Heavy and Light Chain Replacements on an Antibody Against a DUF7689 Domain Protein

The target is the DUF7689 domain-containing protein from Fimbriimonas ginsengisoli: MVGQVPVGIDWDSPETPEQRIDRIFCGRPVQITSDEDWQYNCVAWAAGHKDKFWTHETGYGTYTYWPPGIPRGNSLAHLVAVFEWLGFVACGDETVEPEVDKIALFEQDGEWAHACKQCDDGRWWSKMDFFEDVKHTIDDVVAVYGSNPVFMKRPRA
The starting antibody Fv, heavy chain then light chain: VH: EVQLVESGGGLVQPGGSLRLSCAASGFTFKVYTIHWVRQAPGKGLEWVASIILRWGVTSYADSVKGRFTISADTSKNTAYLQMNSLRAEDTAVYYCARAKPSSTRLGRPMDYWGQGTLVTVSS VL: DIQMTQSPSSLSASVGDRVTITCRASQSISRYLAWYQQKPGKAPKLLIYSASKLQSGVPSRFSGSRSGTDFTLTISSLQPEDFATYYCQQYEEYPYTFGQGTKVEIK

Predicted structure:
Amino acid sequence: MVGQVPVGIDWDSPETPEQRIDRIFCGRPVQITSDEDWQYNCVAWAAGHKDKFWTHETGYGTYTYWPPGIPRGNSLAHLVAVFEWLGFVACGDETVEPEVDKIALFEQDGEWAHACKQCDDGRWWSKMDFFEDVKHTIDDVVAVYGSNPVFMKRPRA
Amino acid sequence: EVQLVESGGGLVQPGGSLRLSCAASGFTFKVYTIHWVRQAPGKGLEWVASIILRWGVTSYADSVKGRFTISADTSKNTAYLQMNSLRAEDTAVYYCARAKPSSTRLGRPMDYWGQGTLVTVSS
Amino acid sequence: DIQMTQSPSSLSASVGDRVTITCRASQSISRYLAWYQQKPGKAPKLLIYSASKLQSGVPSRFSGSRSGTDFTLTISSLQPEDFATYYCQQYEEYPYTFGQGTKVEIK
């Protein structure tokens, strides 16, 4: 396997949303659950927000967010610290727990690559770049982003 | 087919103004970042300005700050560089280039470049 | 501002040679370094991004590597179409900055 999974969808392609998602997930069935939205990314989505791009990068004004006091960086540990600030703690698996929010964080090439959140039925929601939210299994994103996610949980508010 | 076509270059006197256009086609313009990069005759590449199209956020090199304005009309798939108070050292080929959006990082490489338009500032 | 120091400024090589070009950043830019190829009278073309990732359609004889703030572009076996000027560029932060270029010429 080449050491890169495309972070984004090929914006140059005349692909329909369905064709693009099919290509990324290698024909695995996933459900598209939203329209495109360019205001937020996968980290913001997993954090429960749709109003900003969550990134450690600076110089982008009010369009971006990074929690105050959390060290800025691109490693998975930096992203874990963001979710710890939100009240999440690491957990060992994706088991659905009543009244518990779970997220999964992925790393590629030494940097965080994706974040997604668990649904009540044990499936997962991902924000796919600036395109659609999709509902899928954890195995679907493991196939795309790697087999060693960090799971985290917190009590549902 | 992805295309970026620059226009509006030409000969202008010092202190003059010129507006460059970058007409885009073959991709979803409004989600990209557009850069202007210039190259003086026989010299290397110099980044000039950028606009993140979906937010209208702009950045400028110190050498052009206050004199140049990058803008865009997403309904026309066109970016612009308004150049005012031109100086001899602004003489260059001006390229527009694009950078793909990403959900993990805003700073991205310039994956497609137009062919450039020549601006000559001479008295 | 992040300065990119590229070397050598020019080199002469024969078809089939292994060519190495280096670029050093004045501060950490993580892996956010691109390499571009420019032929006379033409626009630059992206070859390598994220220090080591090959852009689609670029021949596999091109490769990039990183050690700290030192970056290397390697052409494993130079071809006639590879005679060009090569630029590194950091995109970690604005202002984006380029190296001064390396001209690769026929020996």
């Amino acid at each position: 396997m080449v050491g890169q999974v495309p972070v984004g969808i090929d914006w140059d392609s005349p692909e329909t949303p369905e064709q693009r998602i099919d290509r990324i997930f290698c024909g695995r069935p996933v459900q598209i659950t939203s329209d495109e939205d360019w205001q937020y990314n996968c980290v913001a989505w997993a954090a429960g927000h749709k109003d900003k791009f969550w990134t450690h990068e600076t110089g982008y004004g009010t369009y971006t967010y990074w929690p105050p006091g959390i060290p800025r960086g691109n490693s998975l540990a930096h992203l874990v610290a963001v979710f710890e600030w939100l009240g999440f703690v690491a957990c060992g698996d994706e088991t659905v727990e009543p009244e518990v929010d779970k997220i999964a964080l992925f790393e590629q090439d030494g940097e965080w690559a994706h974040a997604c959140k668990q649904c009540d039925d044990g499936r997962w929601w991902s924000k796919m770049d600036f395109f659609e939210d999709v509902k899928h299994t954890i195995d679907d994103v493991v196939a795309v982003y790697g087999s060693n996610p960090v799971f985290m949980k917190r009590p549902r508010a | 087919e992805v295309q970026l076509v620059e226009s509006g270059g030409g000969l202008v006197q010092p202190g003059g103004s010129l507006r460059l256009s970058c007409a885009a086609s073959g991709f979803t313009f409004k989600v990209y970042t557009i850069h202007w990069v210039r190259q003086a005759p026989g010299k290397g590449l110099e980044w000039v300005a950028s606009i993140i199209l979906r937010w209208g956020v702009t950045s400028y090199a110190d050498s052009v700050k206050g004199r140049f304005t990058i803008s865009a009309d997403t309904s026309k798939n066109t970016a612009y560089l308004q150049m005012n108070s031109l100086r001899a050292e602004d003489t260059a080929v001006y390229y527009c280039a694009r950078a793909k959006p990403s959900s993990t990082r805003l700073g991205r490489p310039m994956d497609y470049w137009g062919q450039g338009t020549l601006v000559t500032v001479s008295s | 501002d992040i300065q990119m120091t590229q070397s050598p400024s020019s080199l002469s090589a024969s078809v089939g040679d292994r060519v190495t070009i280096t670029c050093r950043a004045s501060q950490s830019i993580s892996r956010y370094l691109a390499w571009y190829q420019q032929k006379p009278g033409k626009a630059p073309k992206l070859l390598i991004y994220s220090a080591s990732k090959l852009q689609s359609g670029v021949p596999s004889r091109f490769s990039g590597s990183r050690s700290g703030t030192d970056f290397t572009l390697t052409i494993s076996s130079l071809q006639p179409e590879d005679f060009a000027t090569y630029y590194c560029q950091q995109y970690e932060e604005y202002p984006y900055t380029f190296g001064q270029g390396t001209k690769v010429e026929i020996k």

Residues are numbered sequentially along each chain shown, so antibody numbers may differ from standard schemes. Everything reported here, structures and binding effects alike, is computed; nothing has been measured.

Where does the antibody sit? Mostly on target loops, with a few strand residues. The heavy chain faces an aromatic surface that includes target Trp11, Trp38, Phe53, Tyr60, Tyr63 and Phe130. In the starting model, heavy Trp55 lies against Phe53, Tyr63 and Thr64, while heavy Arg105 forms a salt bridge with target Glu57. The light chain covers a more polar edge, where its Arg31 and Lys53 pair with target Asp109 and Arg31 also pairs with Glu111. Each round starts from the best design so far, which we call the baseline.

1. Is light p.Tyr32Lys, in the first light-chain loop, tolerated without loss of affinity? Yes, and predicted affinity even improves, so lysine enters the baseline. Tyr32 hydrogen-bonds to target Asn74 and Glu111; Lys32 keeps the Asn74 bond and forms a salt bridge with Glu111. A positive charge facing an acid is a plausible reason for the gain. The trade is not simple, though: light Arg31 gives up its own salt bridge with Glu111, and heavy Arg105 exchanges its salt bridge with Glu57 for hydrogen bonds to Asn74 and the backbone of Trp112.

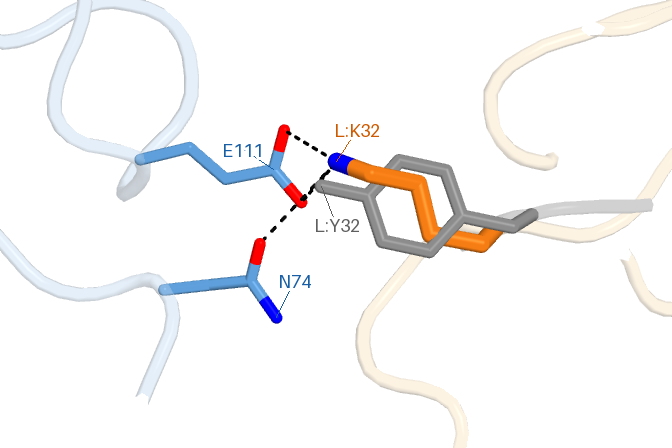
Light p.Tyr32Lys beside target Asn74 and Glu111, with the old side chain gray, the new one orange and the target's residues blue. In every panel, a dashed line is a polar contact in that particular model; a bond that most other predictions lack is treated as absent in the text.

2. Do heavy p.Phe27Tyr and light p.Glu92Lys, made together, improve binding to the target? No, the pair is predicted to make it worse, and the baseline stands. Heavy Phe27 only grazes target Trp11 and Asp12, and Tyr27 keeps just the Asp12 touch. Light Glu92 sits lightly against Asn74, while Lys92 has no lasting contact. Heavy Arg105 also shifts, gaining a salt bridge with Glu111 but losing its hydrogen bond to Asn74. The weaker hold on Asn74 may matter, but the round cannot say which replacement is responsible.

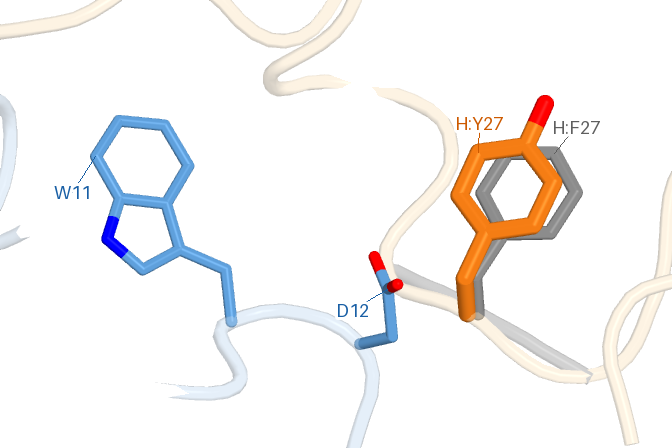
Heavy p.Phe27Tyr near target Trp11 and Asp12.

3. Pick the right word for the predicted binding of the variant with heavy p.Ile52Phe and heavy p.Val57Ala: stronger or weaker? Stronger, and both replacements join the baseline. They sit in the second heavy-chain loop. Ile52 rests on target Tyr60, whereas Phe52 shows no steady contact; Ala57 stays against Tyr63, as Val57 did. Nearby, heavy Trp55 reaches Tyr60 and heavy Lys100 reaches Trp11, while heavy Arg54 leaves Phe130 and heavy Pro101 leaves Trp11. These mixed changes do not clearly explain the gain, and its source cannot be divided between the two.

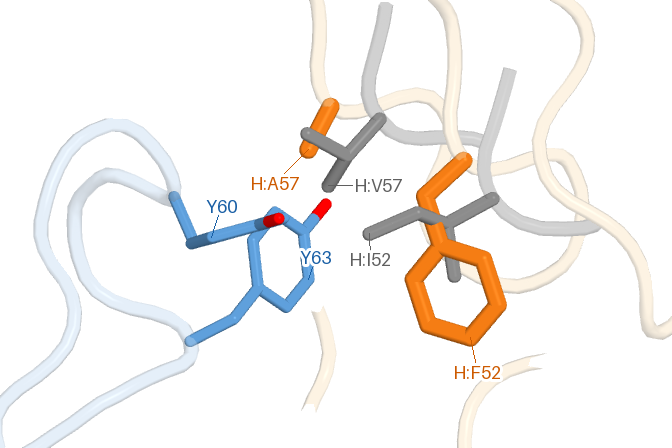
Heavy p.Ile52Phe and p.Val57Ala near target Tyr60 and Tyr63.

4. Are heavy p.Phe27Val and heavy p.Arg105Lys expected to increase the affinity of the binder for the target? No; a decrease is expected, and the baseline is kept. Val27 actually makes fuller contact with target Trp11 and Asp12 than Phe27 does. At position 105, in the third heavy-chain loop, arginine touches His56, Glu57 and Trp112 and hydrogen-bonds to Asn74 and the backbone of Trp112. Lysine keeps none of this, though it gains a salt bridge with Glu111. Light Lys32 loses its own salt bridge with that same acid. Lysine's smaller polar group probably cannot replace arginine's many contacts, although the pairing leaves this unproven.

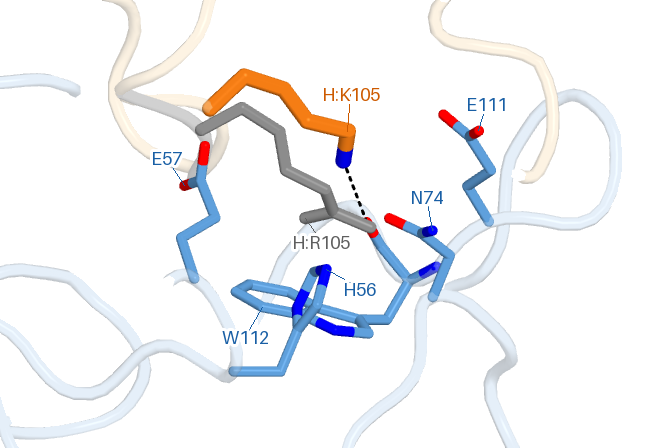
Heavy p.Arg105Lys among target His56, Glu57, Asn74, Glu111 and Trp112.

5. We would like to know whether the variant with heavy p.Phe27Leu and heavy p.Thr28Ala should be considered a downgrade from the baseline. No, it is predicted to be essentially a lateral move, and it is not carried forward. Both residues lie at the start of the first heavy-chain loop. Phe27 brushes Asp12 and Leu27 has no steady contact; Thr28 lightly meets Trp11 and Asp12, and Ala28 only Trp11. With so little contact to begin with, there is probably little to lose.

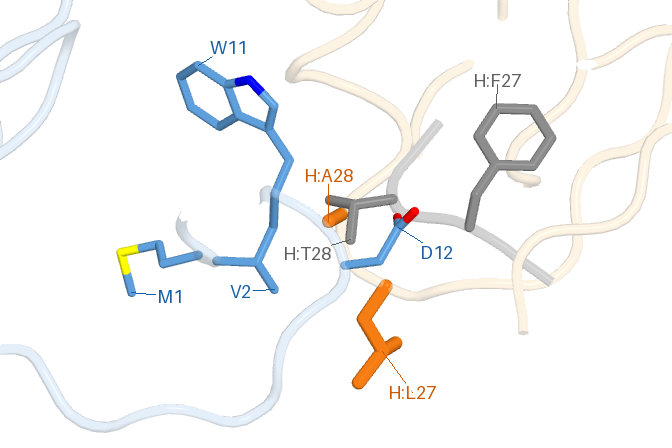
Heavy p.Phe27Leu and p.Thr28Ala near target Met1, Val2, Trp11 and Asp12.

6. Is the variant with heavy p.Gly107Ile and light p.Tyr94Lys a stronger binder than the baseline? No, the two are predicted to be equivalent, and the baseline is unchanged. Ile107 preserves the backbone hydrogen bond to target Glu57 and adds contact with Glu57 and Tyr60. Light Lys94 stays against Tyr60, as Tyr94 did, and hydrogen-bonds to the backbone of Gly59. Elsewhere, light Arg31 loses a backbone hydrogen bond to Glu111, and light Lys32 loses its bond to Asn74. Gains and losses may simply cancel.

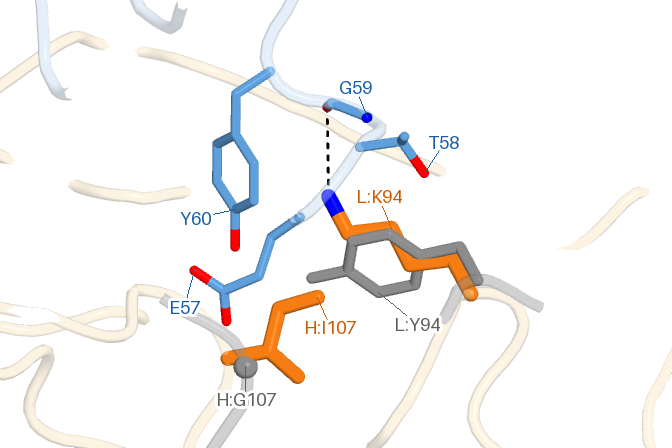
Heavy p.Gly107Ile and light p.Tyr94Lys near target Glu57, Thr58, Gly59 and Tyr60.

7. Is light p.Glu92Trp, in the third light-chain loop, tolerated without loss of affinity? No, affinity is predicted to fall, so glutamate remains. In the baseline, Glu92 hydrogen-bonds to target His56 and Asn74. Trp92 lies across His56, Gly73 and Asn74 but shows no hydrogen bond to them, and heavy Arg105 loses its bond to Asn74 as well. The likely lesson is one of polarity: broad aromatic contact does not make up for hydrogen bonds at this polar spot.

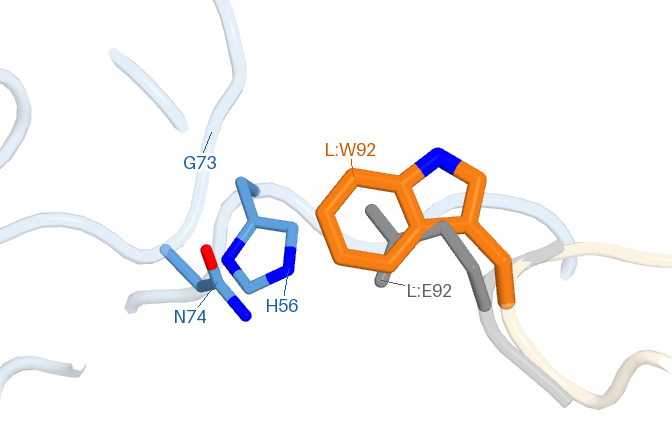
Light p.Glu92Trp beside target His56, Gly73 and Asn74.

8. Does heavy p.Val31Pro improve binding to the target? No, it is predicted to be roughly neutral, and valine stays in the baseline. Val31, in the first heavy-chain loop, touches both target Trp11 and Trp38; Pro31 keeps Trp11 and lets go of Trp38. Valine's small contact with Trp38 is probably worth little.

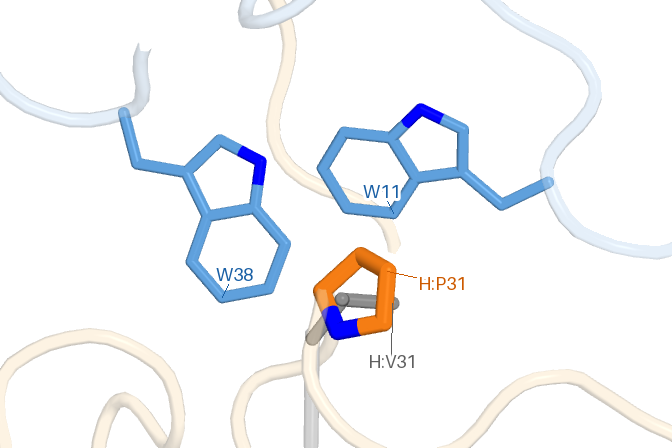
Heavy p.Val31Pro near target Trp11 and Trp38.

9. Pick the right word for the predicted binding of the light p.Ser30Gly variant: stronger or weaker? Neither; it is about equal, and the baseline keeps serine. Ser30 rests on target Asn74 and hydrogen-bonds to Glu111. Gly30, with no side chain to offer, only skims both. Since this replacement is made alone, it suggests that the serine's contacts contribute little, perhaps because other binder residues already engage the same two target residues.

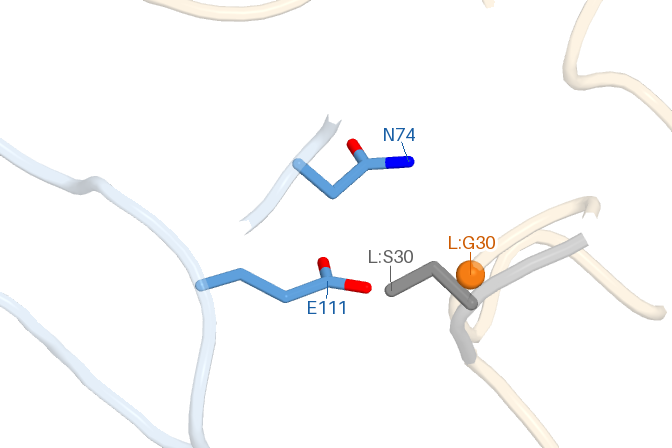
Light p.Ser30Gly near target Asn74 and Glu111.

10. Are heavy p.Trp55Tyr and light p.Glu92Ala expected to increase the affinity of the binder for the target? No; a large decrease is expected, and neither is kept. Trp55 spans target Phe53, Tyr60, Tyr63 and Thr64 and has a backbone hydrogen bond to Tyr63. Tyr55 retains only the Tyr63 contact and adds a hydrogen bond to the backbone of Trp38. Meanwhile Ala92 loses the glutamate's bonds to His56 and Asn74, and light Lys32 also loses Asn74. Losing aromatic area and polar contacts together could explain the size of the drop, but not each replacement's share.

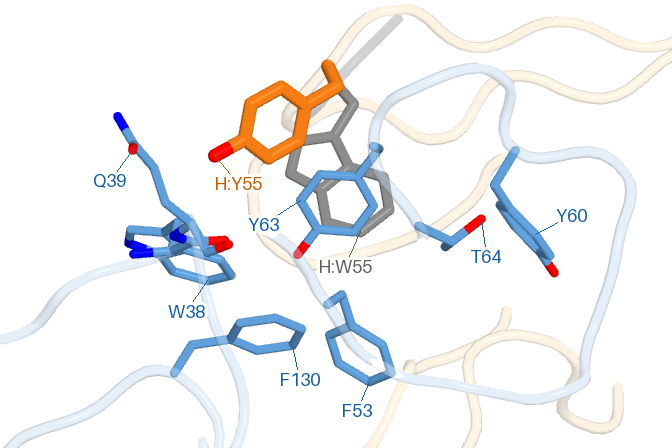
Heavy p.Trp55Tyr among target Trp38, Gln39, Phe53, Tyr60, Tyr63, Thr64 and Phe130.

11. Should the variant with heavy p.Trp55Tyr and light p.Tyr94Trp be considered a downgrade from the baseline? No, it is predicted to be a lateral move, and the baseline holds. This time Tyr55 settles against target Tyr60, Gly61, Thr62 and Tyr63 and hydrogen-bonds to Thr62, both side chain and backbone. Light Trp94 stays on Tyr60, just as Tyr94 does. Heavy Phe52 also gains Tyr60 and Tyr63. These new contacts plausibly offset what Trp55 gave, so tyrosine at 55 is not ruined in every setting.

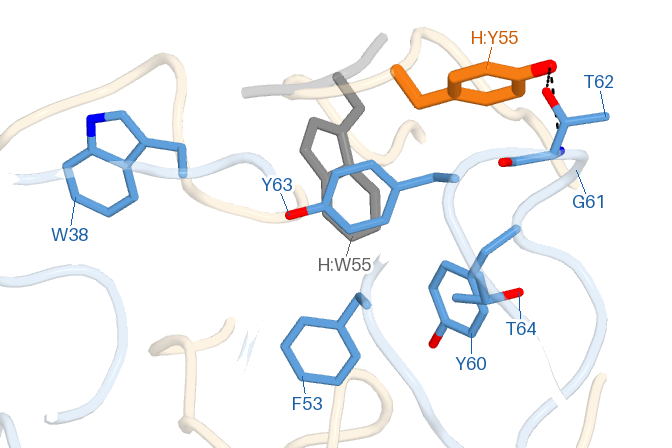
Heavy p.Trp55Tyr among target Trp38, Phe53, Tyr60, Gly61, Thr62, Tyr63 and Thr64.

12. Is the heavy p.Ser103Gly variant a stronger binder than the baseline? Yes, it is predicted to be stronger, and glycine is carried forward. Ser103, in the third heavy-chain loop, makes backbone hydrogen bonds to target Asn41 and Asp129, and its side chain adds another hydrogen bond and contact at Asp129. Gly103 keeps the backbone bonds and drops the rest. The contacts therefore show only a loss and do not explain the gain. What they do show is that the backbone bonds survive without the serine side chain.

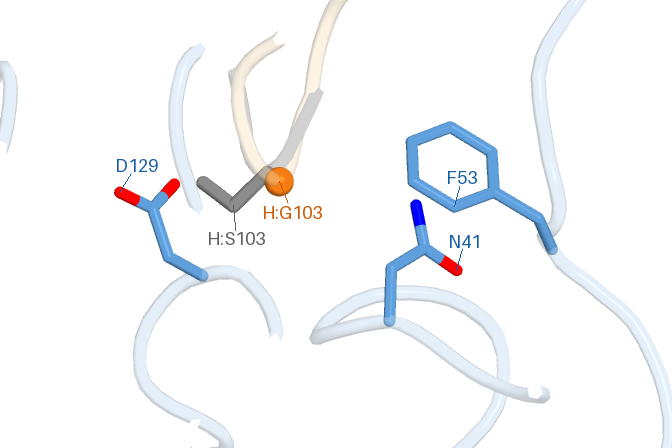
Heavy p.Ser103Gly near target Asn41, Phe53 and Asp129.

13. Are heavy p.Thr104Asp and heavy p.Arg105Asn tolerated without loss of affinity? No, affinity is predicted to drop, and the baseline stays put. Thr104 touches target Trp112 and Ala113, but Asp104 keeps only Trp112. Arg105 again loses its broad set of contacts, leaving Asn105 with faint touches on Glu57 and Glu111. Light Lys32 and Lys53 also lose their salt bridges with Glu111 and Asp109. Asparagine is shorter and uncharged, so it probably cannot do arginine's work; how much Asp104 adds to the damage remains open.

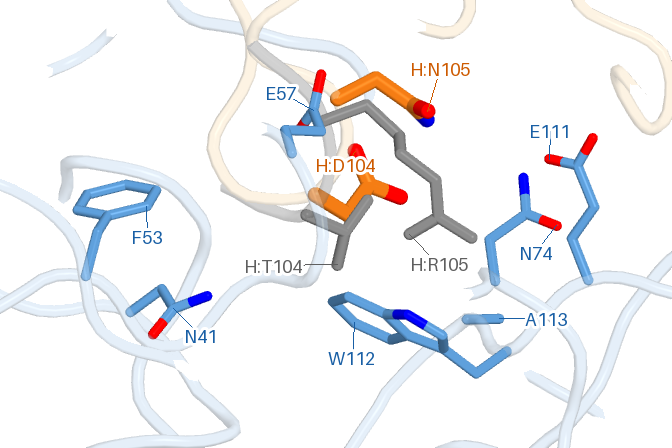
Heavy p.Thr104Asp and p.Arg105Asn among target Asn41, Phe53, Glu57, Asn74, Glu111, Trp112 and Ala113.

14. Does light p.Lys32Tyr, which restores the original residue, improve binding to the target? No, it is predicted to be roughly neutral, and lysine remains. Tyr32 rests on target Asn74 and Glu111 and hydrogen-bonds to Glu111, replacing lysine's salt bridge. Light Arg31 regains its salt bridge with Glu111, and heavy Arg105 regains one with Glu57 while giving up His56, Asn74 and the Trp112 backbone. Lysine looked better than tyrosine in the first round, yet here they are level. Perhaps the neighbors' charges compensate, so the advantage of lysine seems to depend on its surroundings.

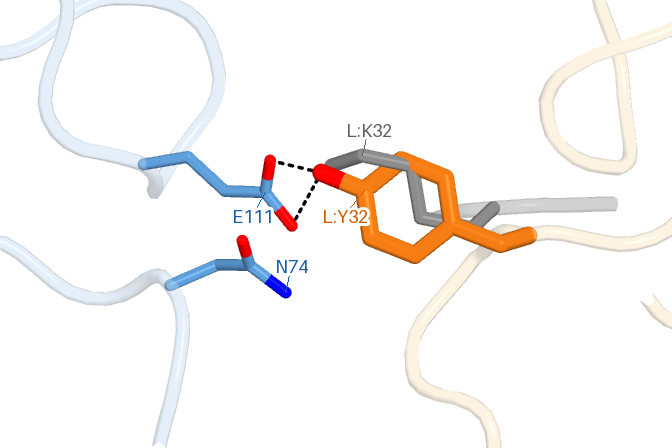
Light p.Lys32Tyr beside target Asn74 and Glu111.

15. Pick the right word for the predicted binding of the variant with heavy p.Val31Arg and heavy p.Gly107Asn: stronger or weaker? Stronger, and both enter the baseline. Val31 touches only target Trp38 here. Arg31 keeps that contact, adds Phe131, forms a salt bridge with Glu36 and hydrogen-bonds to the backbone of Trp11. Asn107 preserves the backbone hydrogen bond to Glu57, touches that residue and hydrogen-bonds to Tyr60. Heavy Ala57 loses Tyr60 and Tyr63 in exchange. The added polar and charged contacts are a reasonable explanation, though the two replacements are never separated.

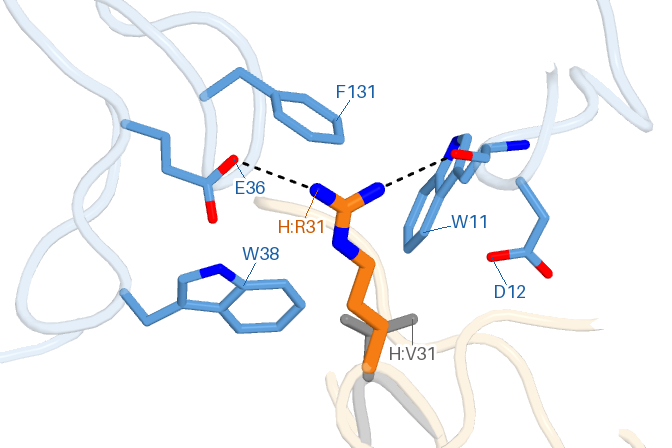
Heavy p.Val31Arg among target Trp11, Asp12, Glu36, Trp38 and Phe131.

16. Is heavy p.Thr28Ile expected to increase the affinity of the binder for the target? No; no change is expected, and threonine stays. Thr28 makes a backbone hydrogen bond to target Asp12; Ile28 loses that bond and rests against Asp12 instead. One modest contact replaces another, which may be why the prediction hardly moves.

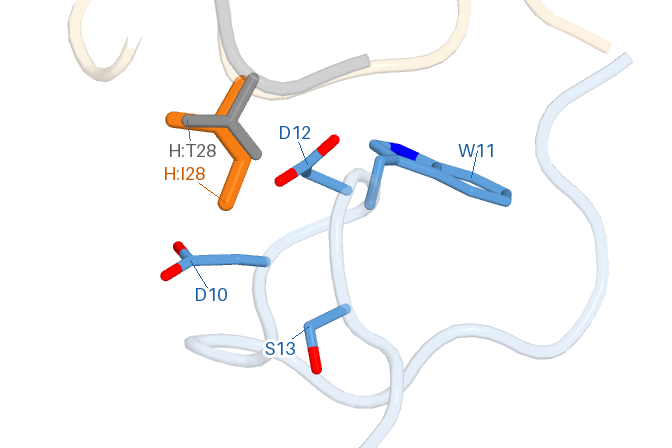
Heavy p.Thr28Ile near target Asp10, Trp11, Asp12 and Ser13.

Which design is best overall? It is the baseline set in round 15, predicted to bind far better than the start. It carries light Lys32 and heavy Arg31, Phe52, Ala57, Gly103 and Asn107.

The final antibody Fv, heavy chain then light chain: VH: EVQLVESGGGLVQPGGSLRLSCAASGFTFKRYTIHWVRQAPGKGLEWVASIFLRWGATSYADSVKGRFTISADTSKNTAYLQMNSLRAEDTAVYYCARAKPSGTRLNRPMDYWGQGTLVTVSS VL: DIQMTQSPSSLSASVGDRVTITCRASQSISRKLAWYQQKPGKAPKLLIYSASKLQSGVPSRFSGSRSGTDFTLTISSLQPEDFATYYCQQYEEYPYTFGQGTKVEIK

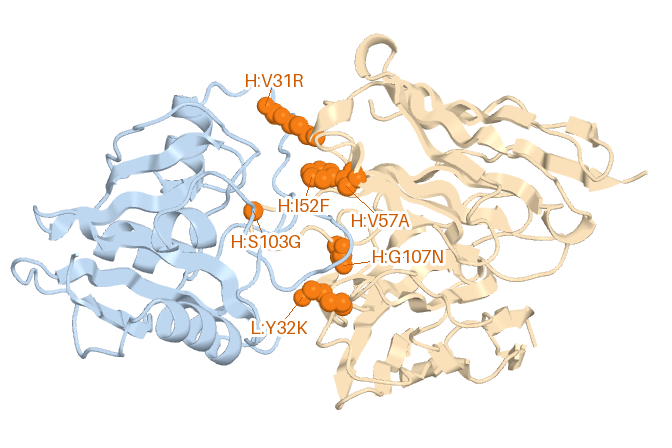
The whole final complex, with the target pale blue, the binder pale orange, and the side chains that differ from the start shown as orange spheres.

So what does this target want from a binder? The predictions favor a heavy chain that covers the aromatic surface and a light chain that meets the polar, acidic edge. At heavy 105, they favor keeping arginine, with its reach, charge and hydrogen bonds; both variants without it fare worse, though each carries a second replacement. At heavy 55, a large aromatic side chain suits target Phe53, Tyr60 and Tyr63. Tryptophan is the safer choice, since tyrosine is level in one pairing and far worse in another.

At light 92, the predictions favor glutamate, which can hydrogen-bond to His56 and Asn74. Tryptophan alone is worse, and lysine and alanine appear only in losing pairs. At light 32, either lysine or tyrosine can engage Glu111, with lysine ahead in one setting and level in the other. Heavy 103 favors glycine, for reasons the contacts leave open. Heavy 31 and 107 look promising as arginine and asparagine, but only as a pair; proline at 31 changes nothing.

Other positions appear more forgiving. Light 30 accepts glycine, heavy 28 accepts isoleucine, and light 94 accepts lysine or tryptophan in the pairs tried. What should be avoided? Above all, trimming heavy Arg105 or giving up the polar group at light 92. Contact counting alone is also a poor guide, because heavy Gly103 makes fewer contacts than serine and is still predicted to bind better.